Student: A glutamate on one of the target's helices meets a tyrosine, a threonine and an arginine from the same antibody loop. The target is large ribosomal subunit protein uL29 from the FCB group, and the binder is an antibody Fv.

Target sequence: MKATKPTELRELSVADLETRLEENRKSLRDMRFKKAVSGQLENPTALRVTRKEIARIETIITEKQGA

Starting heavy and light chains: VH: EVQLVESGGNLVQPGGSLRLSCEVSGFTVSSSPMSWVRQAPGQGLEWLSIIYVTGRTSYAESVKDRFTISRPDSKNTLYLQMNSLRAEDTGTYFCARLFTGKYSGMDVWGQGTTVTVSS VL: DIQMTQSPSSLSASVGDRVTITCQASQDVSKTVNWYQQKPGKAPKLLIYGASNLYTGVSSKFSGSGSGTHFTLTISSLQPEDIATYYCQQDYYRIYSFGGGTKVEIK

Backbone model:
Amino acid sequence: MKATKPTELRELSVADLETRLEENRKSLRDMRFKKAVSGQLENPTALRVTRKEIARIETIITEKQGA
Amino acid sequence: EVQLVESGGNLVQPGGSLRLSCEVSGFTVSSSPMSWVRQAPGQGLEWLSIIYVTGRTSYAESVKDRFTISRPDSKNTLYLQMNSLRAEDTGTYFCARLFTGKYSGMDVWGQGTTVTVSS
Amino acid sequence: DIQMTQSPSSLSASVGDRVTITCQASQDVSKTVNWYQQKPGKAPKLLIYGASNLYTGVSSKFSGSGSGTHFTLTISSLQPEDIATYYCQQDYYRIYSFGGGTKVEIK
Repeated sequence: MKATKPTELRELSVADLETRLEENRKSLRDMRFKKAVSGQLENPTALRVTRKEIARIETIITEKQGA
Repeated sequence: EVQLVESGGNLVQPGGSLRLSCEVSGFTVSSSPMSWVRQAPGQGLEWLSIIYVTGRTSYAESVKDRFTISRPDSKNTLYLQMNSLRAEDTGTYFCARLFTGKYSGMDVWGQGTTVTVSS
Repeated sequence: DIQMTQSPSSLSASVGDRVTITCQASQDVSKTVNWYQQKPGKAPKLLIYGASNLYTGVSSKFSGSGSGTHFTLTISSLQPEDIATYYCQQDYYRIYSFGGGTKVEIK
């Protein structure tokens, strides 16, 4: 999964951001499960990128809390 | 085929409580954001609440602390628990599904259920 | 709170007329504005999402435009089946707001 630029994320609705957040959380859980079972992760960069994407999305959702 | 069917609308007295149901078919209720919207007789649409795919919720200020949205996964049903009802809560209550992605919108609606709050 | 101010509140037009409805947001909502059609006694129906995208199965007579705070819905040639109330709605934030509606009638 490719990291999304913050400016692109800020254009999305909160509903879109929440859905992307859950998709990324599920992807992270799946990667962690595969690593635990096999002892290897085929793409360690993907795990790092996904964690950073989750953090970025959470930040922007917080910014969009209505005034 | 995707379908939403609301039920549970009734006549209640002020201060009373009511629980609305929205039975979901054609998809899993937790796979999309779900929302409640009401319409007083002869009036416009008023958004009330949403539950996101994450399970996080949001409410309109007019119903915050009186209404609760929920979606227990075992029943494939969206609920709206309404407490401390007032005359201004009278109206038709719709449930709606949101699509998401690059954009979002309420693309599937139920036919509504009618709530009347009167002495 | 984000207010969506819709105008006009009602209009009458002749069959075949081009009809334009406007919606003003009290704050920048980017392009996250949707348009709905509601006929009497029926649930609303999504027409336009993301300001300008036609929802699947909706007639191309409907079009939308705008970004930021000013948005329009256009009906290119009004027909009897287009008699309805039209609503704009922002979904950029966690507080969702509908406009007050525009009732469209035929003279």

Tutor: That is target Glu18. Numbering runs sequentially along each chain, and antibody residues are marked heavy or light. All the structures here come from a model, and the effects on binding are computed from them, not measured.

Student: What does heavy T54D do? The threonine, in CDR-H2, hydrogen-bonds to target Glu18 and rests against it, Leu21 and Glu22.

Tutor: The predicted effect is strongly negative, and the starting design remains the running best. No reliable bound arrangement emerges, but an aspartate between two glutamates would probably be repelled.

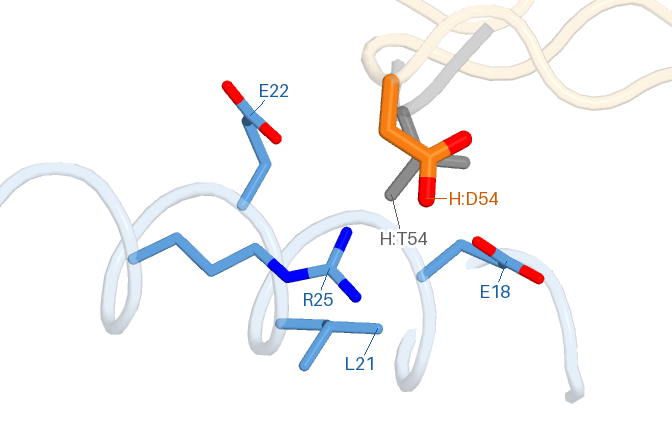
Heavy T54D overlaid on the earlier pose, with the old side chain gray, the new one orange, and target Glu18, Leu21, Glu22 and Arg25 blue. These views use one predicted model apiece and draw its polar contacts as dashes; the text goes by what most predictions agree on, which may be fewer bonds.

Student: And heavy P33D? This CDR-H1 proline only grazes target Ala15 and Thr19.

Tutor: That design is far less likely to bind, by the model, and is dropped. Its placement is uncertain, so I can only suggest that an acid is unwelcome so near the acidic helix.

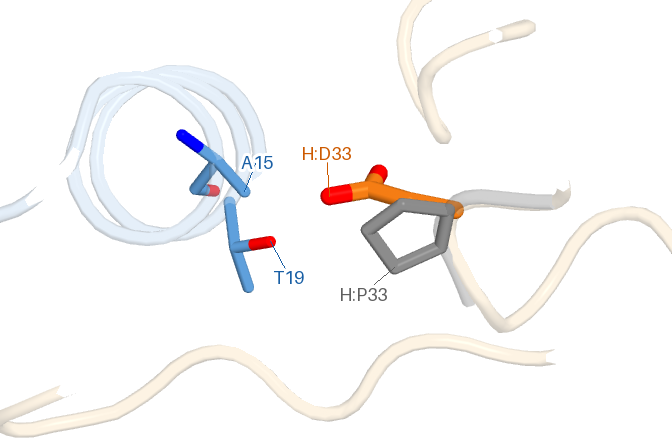
Heavy P33D laid onto the earlier pose, beside target Ala15 and Thr19.

Student: What about heavy T54Y with heavy G101R? The threonine touches target Glu18, Leu21 and Glu22, and the CDR-H3 glycine makes a backbone hydrogen bond to target Asp16.

Tutor: The design is predicted to bind much more weakly, so neither change stays. The tyrosine hydrogen-bonds to target Glu18 and Arg25, while the arginine hardly reaches Asp16. Backbone hydrogen bonds also appear from heavy Lys102 to target Asp16 and from light Asp91 to target Val14. These gains don't explain the result. Added bulk or the lost glycine bond might, but I can't separate the changes.

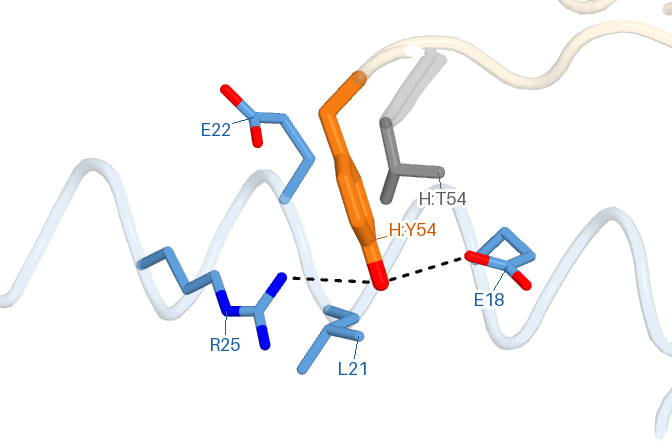
Heavy T54Y with target Glu18, Leu21, Glu22 and Arg25.

Student: How about heavy T100V with heavy K102S, both in CDR-H3? The threonine lies against target Ala15, Asp16 and Thr19, hydrogen-bonding to Thr19. The lysine brushes target Leu12, Asp16 and Arg20.

Tutor: Together they are predicted to be very damaging and are set aside. The model cannot place this antibody with confidence. Valine lacks threonine's hydroxyl, and serine removes a positive charge near target Asp16, so either loss could matter.

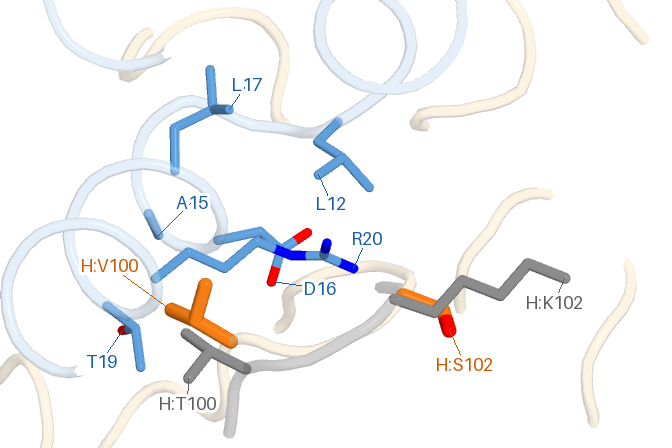
Heavy T100V and K102S overlaid on the earlier pose, with target Leu12, Ala15, Asp16, Leu17, Thr19 and Arg20.

Student: And heavy Y52M with light D91Y? The CDR-H2 tyrosine covers target Val14, Ala15 and Glu18, while the CDR-L3 aspartate skims target Ser13 and Val14.

Tutor: This is a far poorer predicted binder, with no trustworthy pose, so the start still stands. Losing a flat ring at one position or crowding one into the other could be responsible.

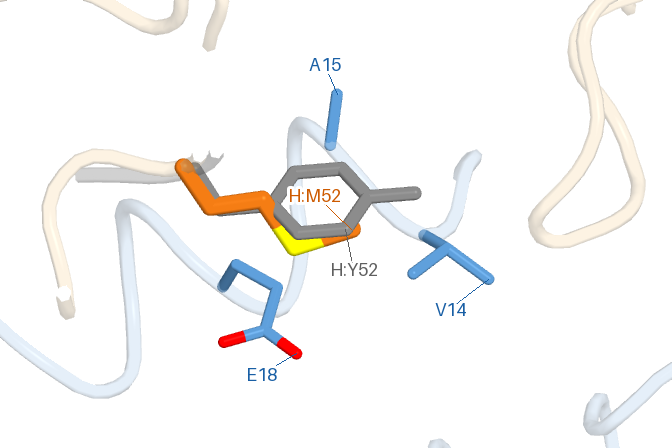
Heavy Y52M superimposed on the earlier pose, with target Val14, Ala15 and Glu18.

Student: What happens with heavy P33T and heavy G101Y? The proline lightly touches target Ala15 and Thr19, and the glycine has its backbone bond to target Asp16.

Tutor: The pair is predicted to be tolerated, with about the same result, so the running best is unchanged. The threonine keeps the proline's faint contacts, and the tyrosine only grazes target Asp16. Neither the proline nor the glycine's bond seems indispensable, although the changes could offset each other.

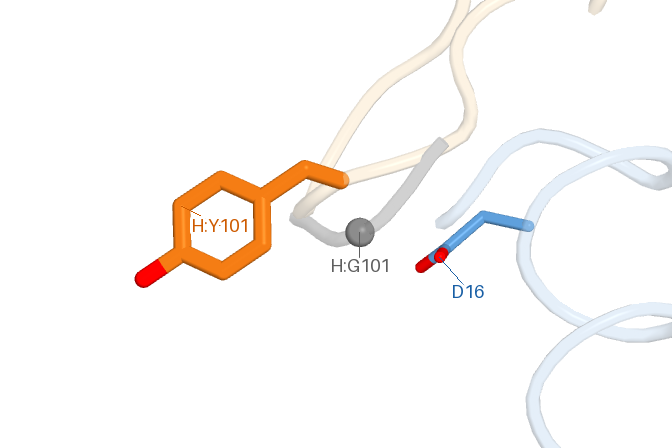
Heavy G101Y beside target Asp16.

Student: And heavy P33E with light R94N? That is the same proline near target Ala15 and Thr19, plus a CDR-L3 arginine lying against target Val14 and Gln65.

Tutor: By the model, this design is much less likely to bind, and it is discarded. There is no dependable structure to inspect. Both designs with an acid at heavy position 33 fare badly, which suggests charge repulsion, though losing the arginine may contribute here.

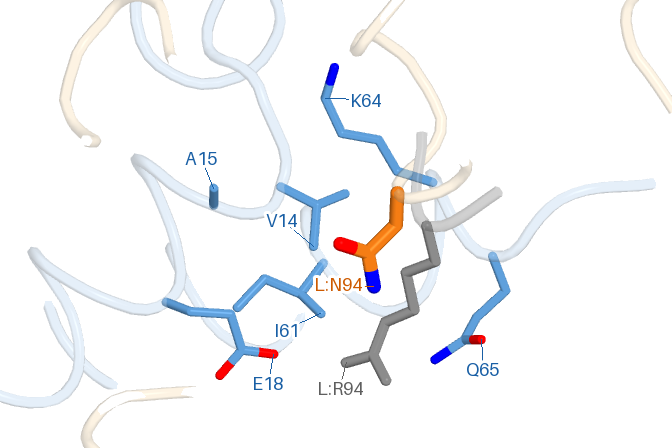
Light R94N laid onto the earlier pose, with target Val14, Ala15, Glu18, Ile61, Lys64 and Gln65.

Student: What does heavy Y103K do? This CDR-H3 tyrosine has only marginal contact with target Asp16.

Tutor: The design is predicted to bind more tightly and becomes the running best. The lysine's contact with target Asp16 is just as marginal, so contacts don't explain the gain. Longer-range attraction to the acidic surface is plausible.

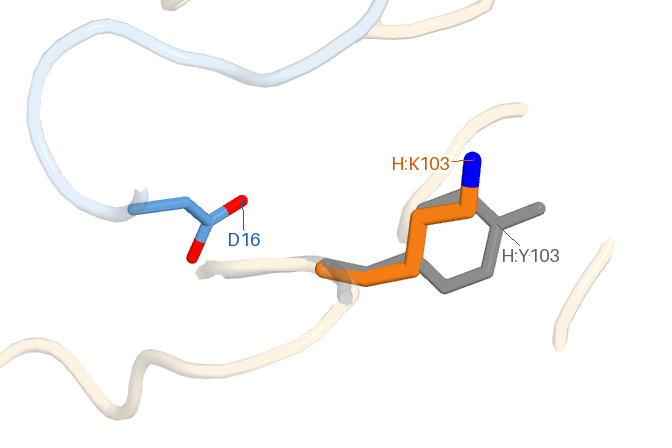
Heavy Y103K beside target Asp16.

Student: On that background, what about heavy Y52F with light Y96L? The heavy tyrosine covers target Val14, Ala15 and Glu18, and the light one, in CDR-L3, just reaches Ala15.

Tutor: The predicted effect is positive, and both changes join heavy Y103K in the running best. Phenylalanine covers the same residues, while leucine has no lasting contact with the target. Light Tyr92 gains a backbone-to-backbone hydrogen bond with target Val14. The smaller leucine may let its loop settle differently, but this pair alone can't assign the credit.

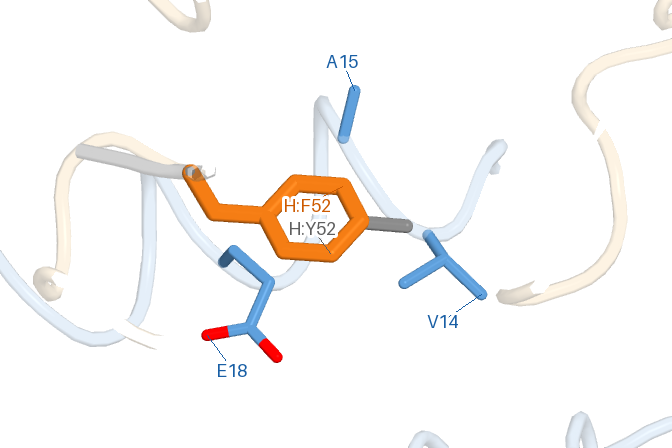
Heavy Y52F with target Val14, Ala15 and Glu18.

Student: And heavy K102E? The lysine now brushes target Leu12 and Asp16.

Tutor: That gives a poorer predicted binder, so the lysine stays. Glutamate makes the same faint contacts, which points to charge: it probably repels target Asp16, where lysine would attract it.

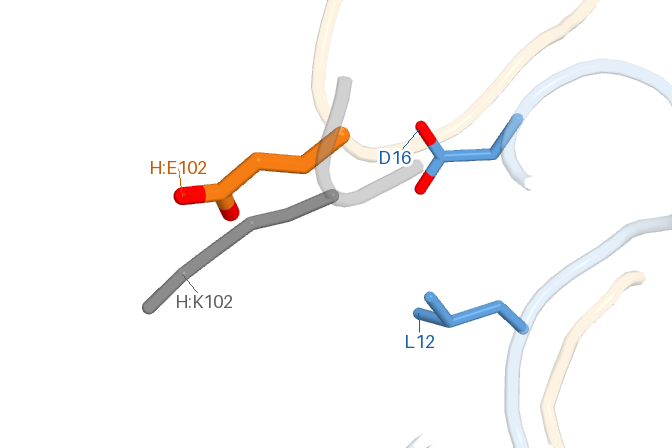
Heavy K102E near target Leu12 and Asp16.

Student: What if heavy F52Y restores the tyrosine? The phenylalanine sits against target Val14, Ala15 and Glu18.

Tutor: The predicted effect is roughly neutral, and the running best keeps phenylalanine. Tyrosine touches the same residues, though the backbone bond between light Tyr92 and target Val14 disappears. The hydroxyl seems to matter little, suggesting that light Y96L supplies more of the earlier pair's gain.

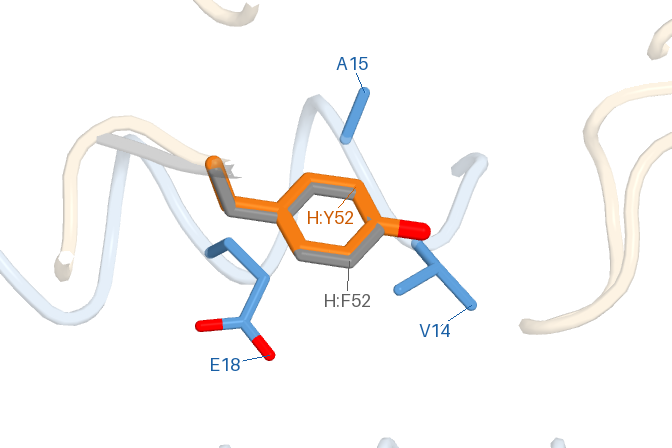
Heavy F52Y with target Val14, Ala15 and Glu18.

Student: And heavy F52L, replacing that same ring over target Val14, Ala15 and Glu18?

Tutor: This design is predicted to bind more weakly and is not kept. Leucine reaches target Ala15 and Glu18 but loses Val14, and heavy Thr54 loses its contact with target Glu22. An aromatic ring probably spans this patch better, which also fits the methionine design.

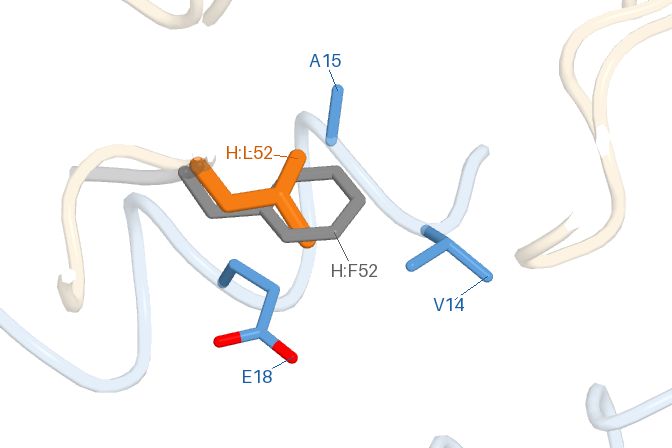
Heavy F52L with target Val14, Ala15 and Glu18.

Student: How about heavy T100V with light Y92D? The threonine contacts target Ala15, Asp16 and Thr19. The CDR-L3 tyrosine lies against target Glu11 and Lys64, and hydrogen-bonds to Lys64 and the backbones of Arg10 and Val14.

Tutor: The pair is predicted to be severely damaging, so the running best holds. Valine keeps the packing but loses the hydrogen bond to target Thr19. Aspartate forms a salt bridge and a backbone hydrogen bond with target Lys64, giving up the tyrosine's other contacts. Elsewhere, heavy Pro33 settles against target Ala15, heavy Lys103 bonds to the backbone of target Glu11, and heavy Gly101 loses its bond to target Asp16. The losses apparently outweigh the gains, and either change could be responsible.

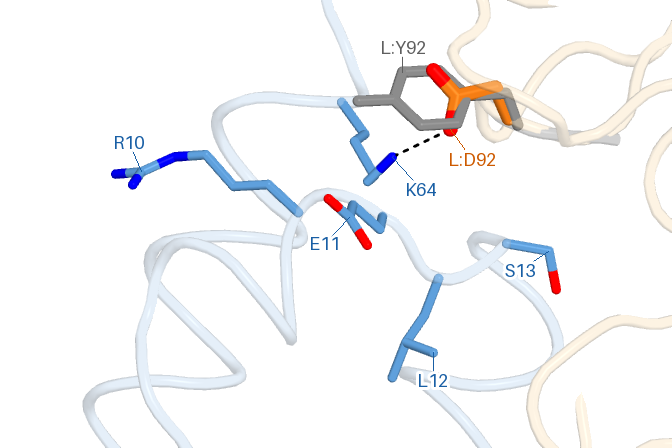
Light Y92D with target Arg10, Glu11, Leu12, Ser13 and Lys64.

Student: What does light D91N do? In the running best, this aspartate's backbone hydrogen-bonds to that of target Val14.

Tutor: It is predicted to bind about as tightly, so the aspartate stays. Asparagine only skims target Ser13 and Val14, suggesting that neither that bond nor the negative charge is critical.

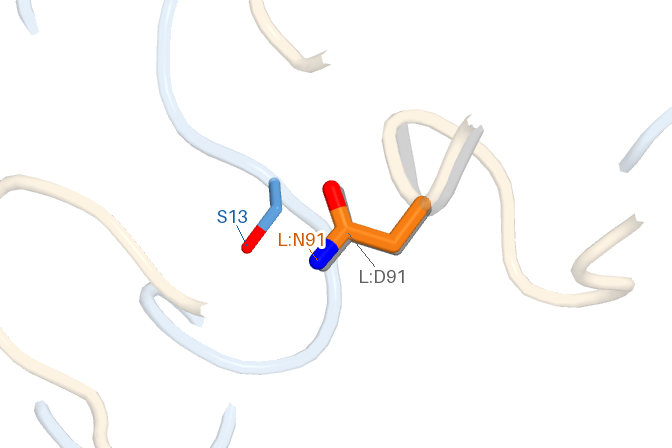
Light D91N beside target Ser13.

Student: And light Y92I alone? The tyrosine links target Arg10, Glu11, Val14 and Lys64.

Tutor: The predicted effect is large and negative, and the change is dropped. Isoleucine keeps only the backbone bond to target Val14, and light Thr32 loses contact with target Ser13. As in the aspartate design, what is missing is probably the ring's reach and its hydrogen-bonding hydroxyl.

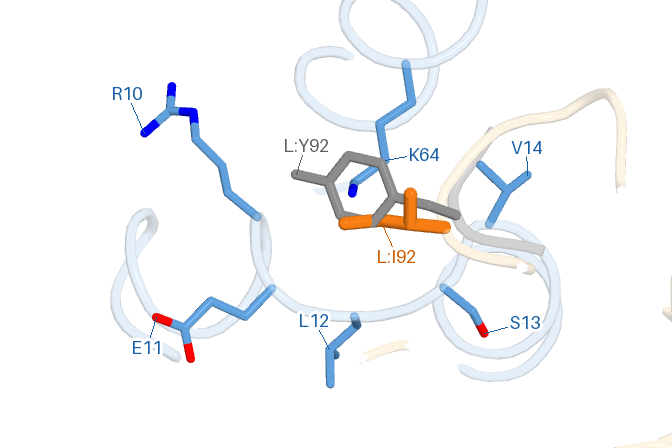
Light Y92I with target Arg10, Glu11, Leu12, Ser13, Val14 and Lys64.

Student: Which design comes out best overall?

Tutor: The one carrying heavy Y52F, heavy Y103K and light Y96L. It is a far better predicted binder than the start, with a confidently modelled interface.

Its sequence: VH: EVQLVESGGNLVQPGGSLRLSCEVSGFTVSSSPMSWVRQAPGQGLEWLSIIFVTGRTSYAESVKDRFTISRPDSKNTLYLQMNSLRAEDTGTYFCARLFTGKKSGMDVWGQGTTVTVSS VL: DIQMTQSPSSLSASVGDRVTITCQASQDVSKTVNWYQQKPGKAPKLLIYGASNLYTGVSSKFSGSGSGTHFTLTISSLQPEDIATYYCQQDYYRILSFGGGTKVEIK

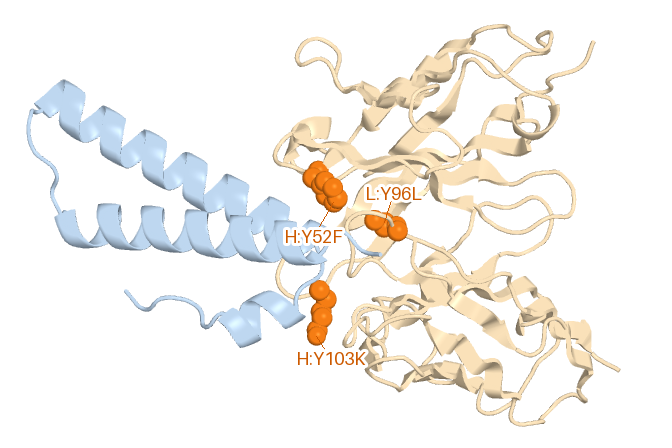
The whole final complex, with the target pale blue, the binder pale orange, and side chains that differ from the start as orange spheres.

Student: So what does this target want from a binder?

Tutor: The predictions favor tyrosine at light 92, bridging target Arg10, Glu11 and Lys64, and phenylalanine or tyrosine at heavy 52, over target Val14, Ala15 and Glu18. They favor keeping small hydroxyl-bearing side chains along the helix: heavy Thr54 at target Glu18 and, less certainly because it changes only in pairs, heavy Thr100 at target Thr19. Heavy Arg56 adds a salt bridge to target Glu18, though no design tests it.

Around that core, the predictions favor lysines at heavy 102 and 103, near target Asp16, and probably leucine at light 96. They argue against acids at heavy 33, 54 and 102, and against trading the rings at heavy 52 or light 92 for aliphatic side chains.